# Fitting a minibinder to an NADH dehydrogenase

The surface covered here belongs to an NADH dehydrogenase from Eubacteriales, possibly a single domain of it. It is made of helices and adjoining loops, with nonpolar side chains bordered by polar and charged ones. A 64-residue minibinder lays its first helix across it. All structures and binding outcomes below come from computation, and none has been measured.

Target sequence: MDIDKIASSSSLITPELEGQMQGVFEKLEGEAGLVCVIDPEDAVSVEMAELVRHISGLTGKLSCRIYDKTEAEEKAPELDTSLLPVTGLYRQEQYAGISFHGVTGGKEMNSLIFAIYNVAGPGQELEKRMKKKLDKLTHKSEIKIFVSLSCHHCAQQVITCQKMAAECPVLEARMIDARLYPELVEKYKIERIPMTIINEKEVLLGNKNMDEIYQILRAYK

Starting binder: MSEDELDDIIMQLQLPILAVAGNLEIYKKFEEAIRVKTPEGKKKLIEELRKLYEEKKAEYEAKQ

The two are predicted to dock like this:
Amino acid sequence: MDIDKIASSSSLITPELEGQMQGVFEKLEGEAGLVCVIDPEDAVSVEMAELVRHISGLTGKLSCRIYDKTEAEEKAPELDTSLLPVTGLYRQEQYAGISFHGVTGGKEMNSLIFAIYNVAGPGQELEKRMKKKLDKLTHKSEIKIFVSLSCHHCAQQVITCQKMAAECPVLEARMIDARLYPELVEKYKIERIPMTIINEKEVLLGNKNMDEIYQILRAYK
Amino acid sequence: MSEDELDDIIMQLQLPILAVAGNLEIYKKFEEAIRVKTPEGKKKLIEELRKLYEEKKAEYEAKQ
Repeated sequence: MDIDKIASSSSLITPELEGQMQGVFEKLEGEAGLVCVIDPEDAVSVEMAELVRHISGLTGKLSCRIYDKTEAEEKAPELDTSLLPVTGLYRQEQYAGISFHGVTGGKEMNSLIFAIYNVAGPGQELEKRMKKKLDKLTHKSEIKIFVSLSCHHCAQQVITCQKMAAECPVLEARMIDARLYPELVEKYKIERIPMTIINEKEVLLGNKNMDEIYQILRAYK
Repeated sequence: MSEDELDDIIMQLQLPILAVAGNLEIYKKFEEAIRVKTPEGKKKLIEELRKLYEEKKAEYEAKQ
């Protein structure tokens, strides 16, 4: 499919949800870019691209760029294109360290909207003591959050980790829909979700608060 | 109603409330929700969040 012919409307967005998004986007103070890398022949990829186009069209403070894998090698090298579709958030041309592998439908719609709010809006409130802790982190670290779209508690874990990434430039937080990537389910022995993997080594099961995640990260120097 | 279903309702109220209410009130209520462990506490919190939503929705719509 030609990327230019991908629709600018998504069936995942009801009129009620669109109104809620518009209300949140009225609070944005800066701009954010949504960069979506897809396989144009993959229906799941096209569904996410439609979602991203729809959302970015709701306000002039959001932009949308959609690339195939080849274009992304040059234009969005920060994104892991081995797991498509992948959508990353950017402040201007700078990667915010926040990405989503899959379609952020169902319960993960909140995760995408709060990520936008944390990147380009006032953001969720962060205690000053926690901000000071995050500011001391110097080791570049990656947080993978494995989810499913029907999971009751997954979105909160994604939001927590991605808020940390929004506040701390050395952190990257990636939501990964485990059902799309069975090779990762086998690699990491994923049996419970949410499952959080830090730096390919530290395994966290269930929801962990920001301080619990920080204590693991601080051990890396 | 299971604890998972109660937690799901609390989580789903985040976005509607943020759309109409304002950042600080949402943060405080959802931070409190993480600490609530009993089904009765969660049910009370849901009732409080729905009341907050209706109050702020009415104010928001009056300004439109």

Each mutant is made from, and compared with, the current lead, which at first is the starting binder.

## The middle of the first helix

What happens with asparagine in place of the binder's Pro16? Predicted affinity decreases sharply. Proline rests against target Gln20, whereas asparagine hydrogen-bonds to it. Elsewhere, binder Met11 gains contacts, but binder Asp7, Gln14 and Ala19 lose their respective contacts with target His153, Phe114 and Gln20. The rigid proline may shape the helix in a way that suits this surface.

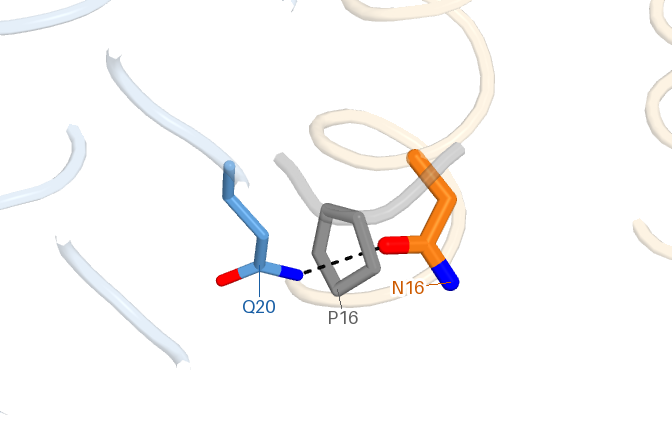
Asparagine in place of Pro16 beside target Gln20, with the old side chain gray, the new one orange and target residues blue. These views use one predicted model apiece and draw its polar contacts as dashes; the description keeps to bonds found in a majority of the models.

How does glycine in place of Leu15 fare? The mutant is predicted to bind far worse. Leucine lies against target Gln20 and Ile113, while the glycine mutant cannot be placed reliably on the target. Removing the side chain probably sacrifices nonpolar contact and loosens the helix.

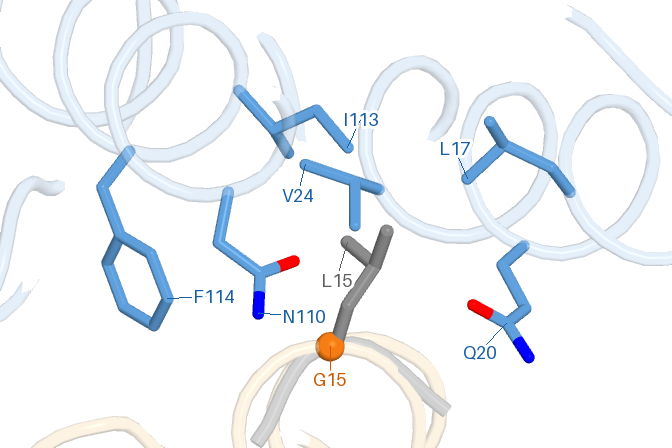
Glycine in place of Leu15, with target Gln20, Ile113 and Phe114.

And serine in place of Leu15? Predicted binding is greatly reduced, and the binding arrangement is again uncertain. A short, polar side chain seems a poor substitute for leucine against target Ile113.

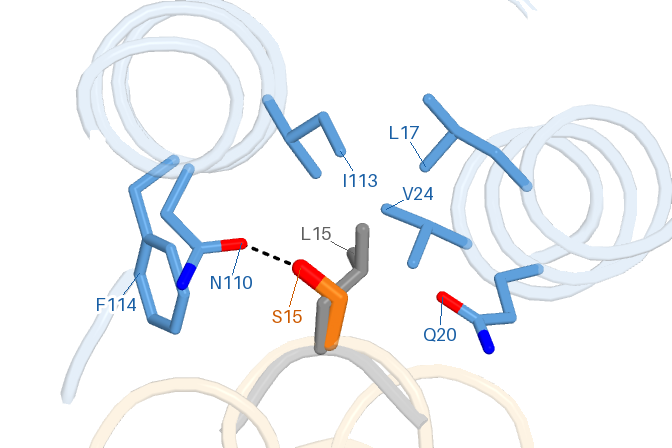
Serine in place of Leu15, near target Gln20 and Ile113.

What does lysine in place of Leu18 do? It underperforms by a wide margin in silico. Leucine nestles among target Val24, Phe114 and Tyr117, and its backbone hydrogen-bonds to target Lys27. No dependable complex emerges with lysine, plausibly because it brings a positive charge into a nonpolar patch next to another lysine.

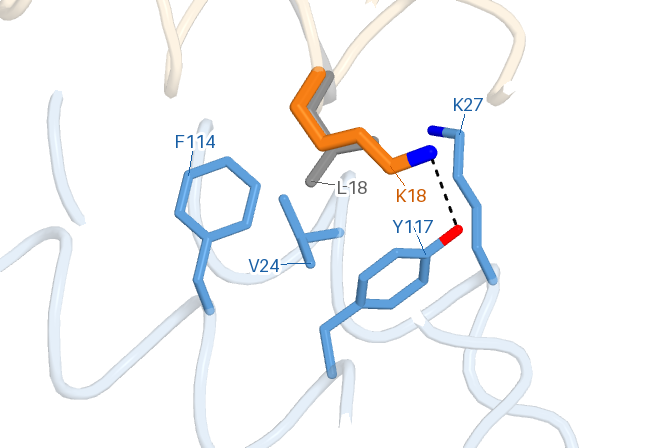
Lysine in place of Leu18, among target Val24, Lys27, Phe114 and Tyr117.

What is the effect of tyrosine in place of Gln14? Predicted affinity decreases. Both side chains touch target Phe114, and binder Phe30 even gains contacts with target Gln156 and Ile159. The contacts do not explain the decline.

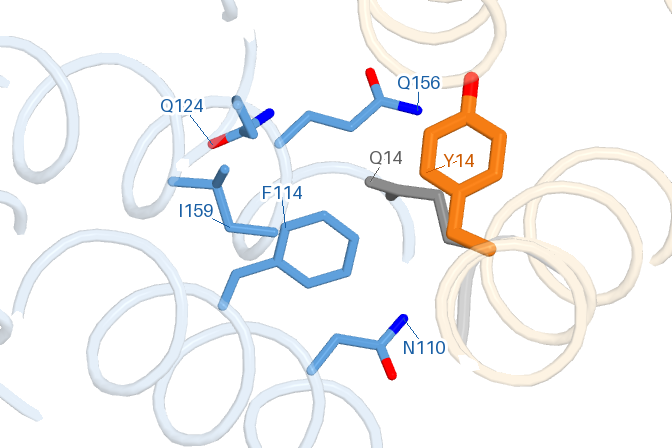
Tyrosine in place of Gln14, with target Phe114, Gln156 and Ile159.

How does the binder respond to phenylalanine in place of Ala19? It is predicted to bind much worse. Alanine sits against target Gln20 and Gly23, with a backbone hydrogen bond to target Lys27, while the mutant's position is unresolved. Glycine lets a partner approach the target backbone closely, which probably leaves no room for a ring.

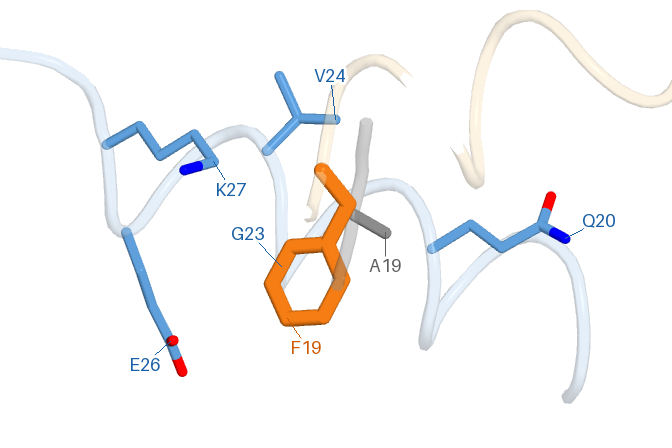
Phenylalanine in place of Ala19, by target Gln20, Gly23 and Lys27.

What follows from arginine in place of Leu15? Predicted binding is reduced, though less than with glycine or serine. Arginine keeps leucine's contacts with target Gln20 and Ile113, reaches target Leu17, and hydrogen-bonds to target Gln20 and Asn110. Its long carbon chain may partly imitate leucine, but the new bonds apparently do not repay the cost of confining a charge.

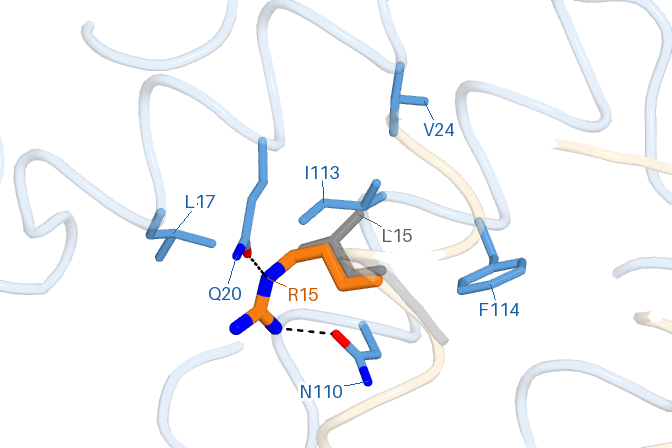
Arginine in place of Leu15, with target Leu17, Gln20, Asn110 and Ile113.

## The beginning of the first helix

What changes with glutamate in place of Asp7? The mutant underperforms in silico. Aspartate touches and hydrogen-bonds to target His153. Glutamate touches both target His152 and His153 but lacks that bond. With the charge unchanged, the extra length is the likely problem.

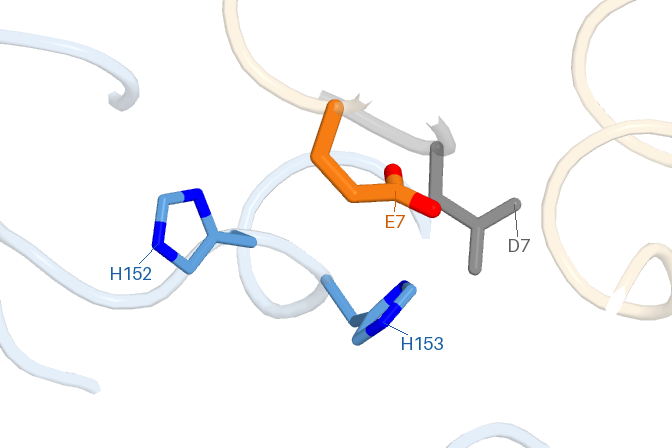
Glutamate in place of Asp7, beside target His152 and His153.

How about proline in place of Asp8? Predicted affinity falls steeply. Aspartate forms a salt bridge with target Lys107 and touches target His152, and proline keeps only the histidine contact. Binder Asp4 and Met11 also lose contacts, while the second helix gains some. Both the lost charge pair and proline's tendency to disrupt helices may contribute.

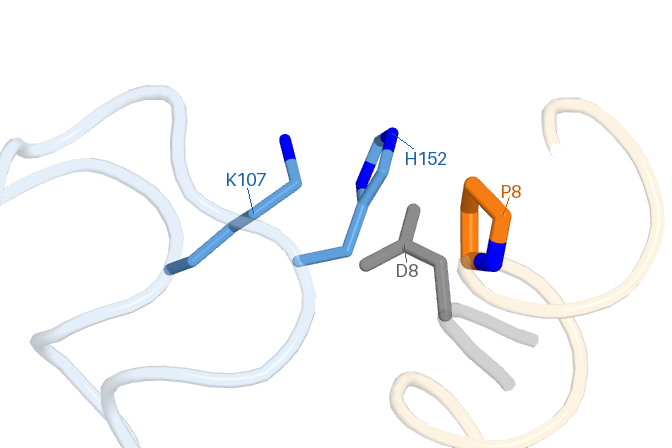
Proline in place of Asp8, with target Lys107 and His152.

## The surface around target Val24 and Phe114

What comes of lysine in place of Gln14? Predicted binding is essentially unchanged, and the substitution is not kept. Lysine preserves the contact with target Phe114 and adds a hydrogen bond to target Gln156. The position seems to tolerate another flexible, polar side chain without profiting from the extra bond.

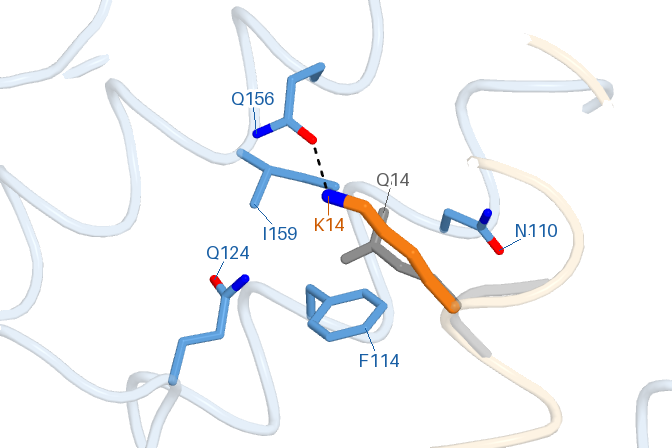
Lysine in place of Gln14, near target Phe114 and Gln156.

What about methionine in place of Leu18? This mutant is predicted to bind worse. Methionine still meets target Val24, Phe114 and Tyr117, but the backbone hydrogen bond to target Lys27 disappears, despite a new salt bridge elsewhere between binder Lys28 and target Glu127. Branched leucine may fit the patch better than a flexible, straight chain.

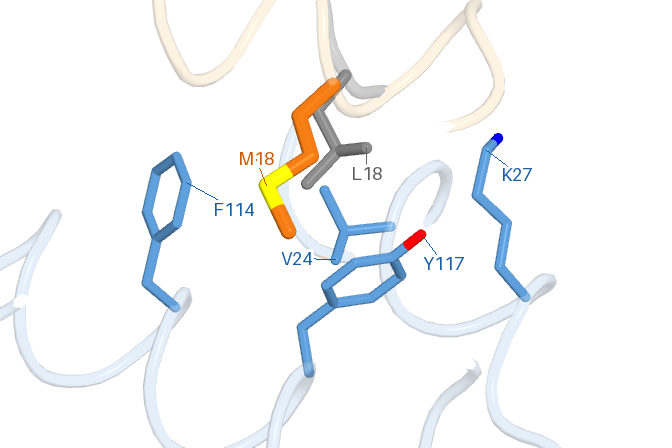
Methionine in place of Leu18, among target Val24, Lys27, Phe114 and Tyr117.

Where does glutamine in place of Leu15 leave the design? It underperforms badly in silico. Leucine's contacts with target Gln20 and Ile113 give way to a complex too uncertain to interpret. Glutamine is close to leucine in size, which suggests that nonpolar character matters as well as bulk.

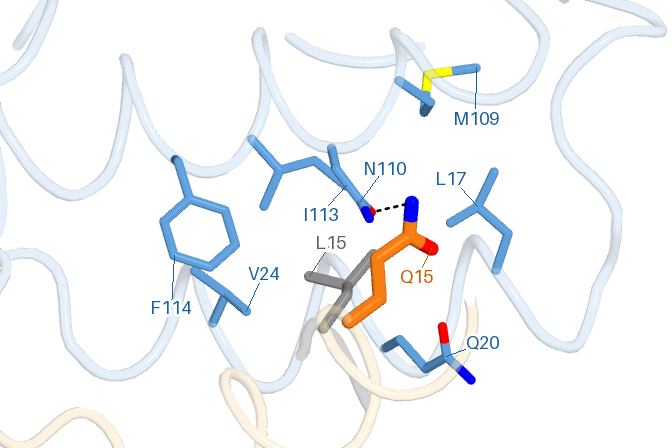
Glutamine in place of Leu15, with target Gln20, Asn110 and Ile113.

What results from tyrosine in place of Ala19? Predicted affinity decreases greatly, and no trustworthy binding arrangement appears. As with phenylalanine, the ring probably overfills the space alanine occupies against target Gln20 and Gly23.

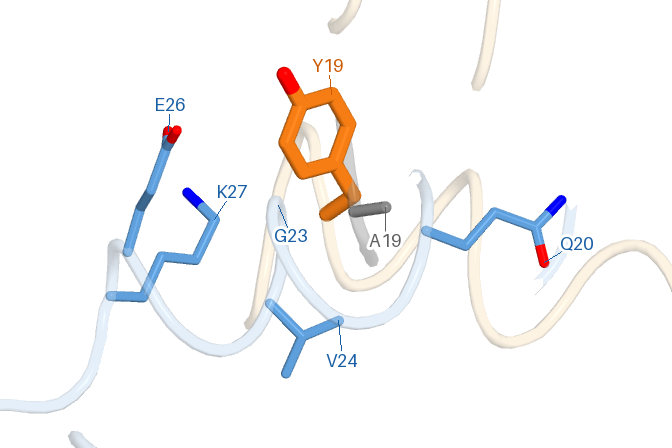
Tyrosine in place of Ala19, by target Gln20, Gly23 and Val24.

## Target Phe114 and the surrounding loops

What happens with phenylalanine in place of Tyr27, in the binder's second helix? Predicted binding is improved, and this mutant becomes the current lead. Tyrosine only grazes target Tyr117 and Gln124, whereas phenylalanine settles against target Phe114. Dropping the hydroxyl, which is costly to bury without a partner, may let the ring join the nonpolar patch.

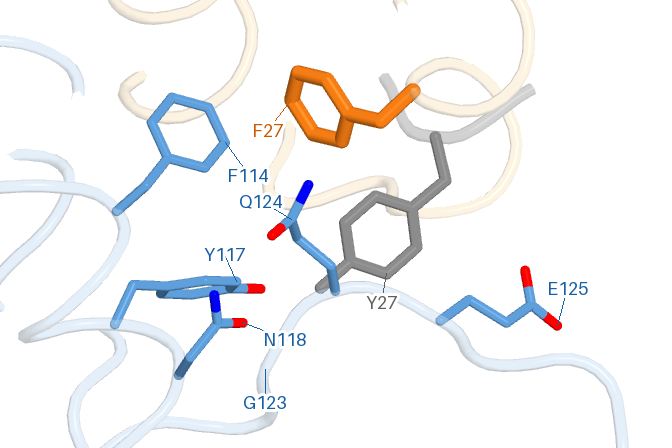
Phenylalanine in place of Tyr27, with target Phe114, Tyr117 and Gln124.

How does tryptophan in place of Gln14 compare with the current lead? It is predicted to bind worse. The contact with target Phe114 persists and a few others appear elsewhere, but binder Ile34 loses touch with target Gln156. Since tyrosine also lowered predicted affinity here, bulky rings may crowd this position.

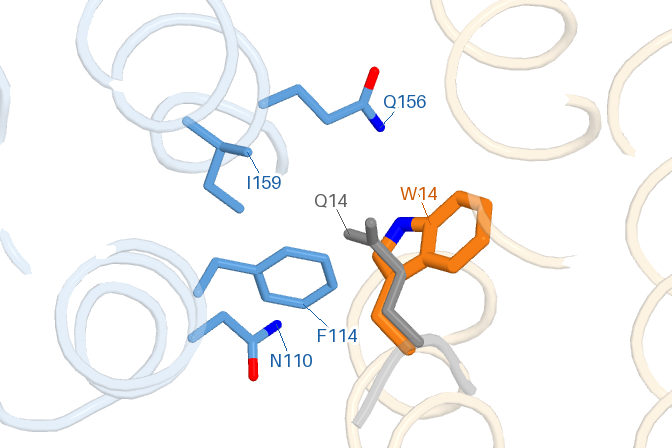
Tryptophan in place of Gln14, near target Phe114 and Gln156.

What does alanine in place of Glu31 do? Predicted affinity stays about level, so the current lead stands. Glutamate touches target Asn209 and hydrogen-bonds to the backbone of target Met210, while alanine merely brushes target Gln156. Binder Asn23 gains a hydrogen bond to target Tyr117. Either the glutamate contacts are worth little or that gain offsets them.

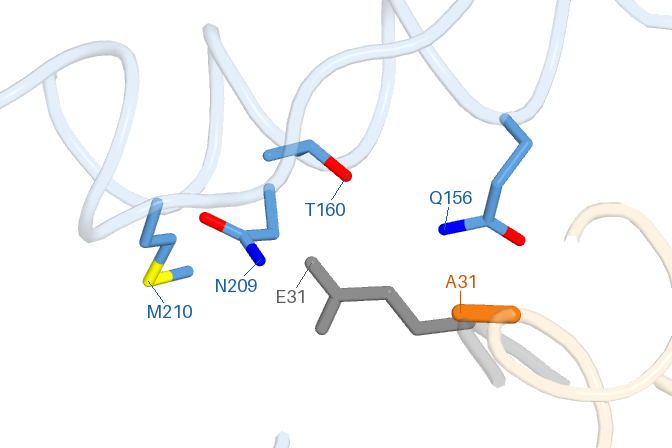
Alanine in place of Glu31, with target Gln156, Asn209 and Met210.

What is the effect of glycine in place of Asn23, in the loop after the first helix? The mutant outperforms the current lead in silico and is carried forward. Asn23 has no consistent target contact in that lead, and glycine only skims target Glu125. Binder Leu15 trades target Gln20 for Asn110 and Phe114, Ala19 also leaves Gln20, and the backbone hydrogen bond to target Lys27 passes from Ala19 to Leu18. Glycine's backbone freedom may let the helix reseat itself.

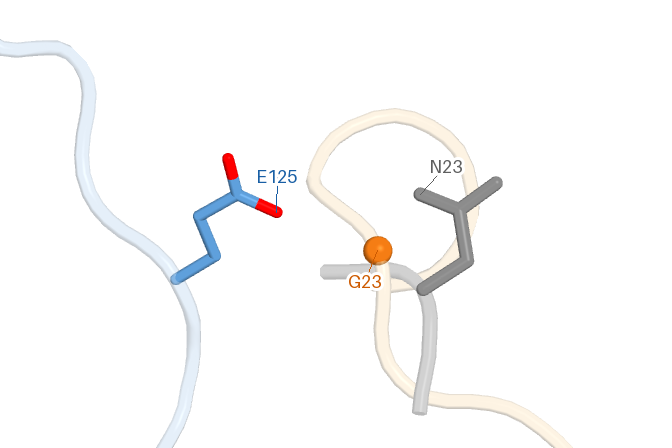
Glycine in place of Asn23 near target Glu125, with the old binder laid onto the new pose.

## The whole interface

The best design overall carries phenylalanine in place of Tyr27 and glycine in place of Asn23. It is predicted to bind far better than the starting binder, with a confidently modelled interface.

Final binder: MSEDELDDIIMQLQLPILAVAGGLEIFKKFEEAIRVKTPEGKKKLIEELRKLYEEKKAEYEAKQ

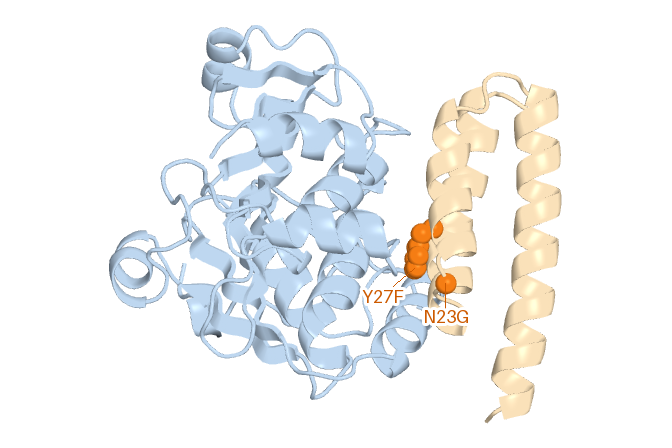
The final complex, with the target pale blue, the binder pale orange and side chains that differ from the start as orange spheres.

The predictions favor a nonpolar center: leucine at binder position 15 against target Ile113 and Phe114, leucine at 18 among target Val24, Phe114 and Tyr117, and phenylalanine at 27 against target Phe114. They also favor alanine at 19 facing target Gly23, proline at 16 beside target Gln20, and glycine in the loop at 23.

At the polar edge, they favor aspartate at binder position 7 near the target histidines, and at 8 paired with target Lys107. Position 14 accepts glutamine or lysine, and 31 accepts glutamate or alanine. Binder Met11, Leu24, Lys28, Phe30 and Ile34 also meet the target in the final model, but their importance is untested.

The predictions disfavor tiny or polar residues at 15, lysine or methionine at 18, aromatic rings at 14 and 19, glutamate at 7, proline at 8 and asparagine at 16. On this surface, they suggest that nonpolar fit and backbone shape count for more than added hydrogen bonds.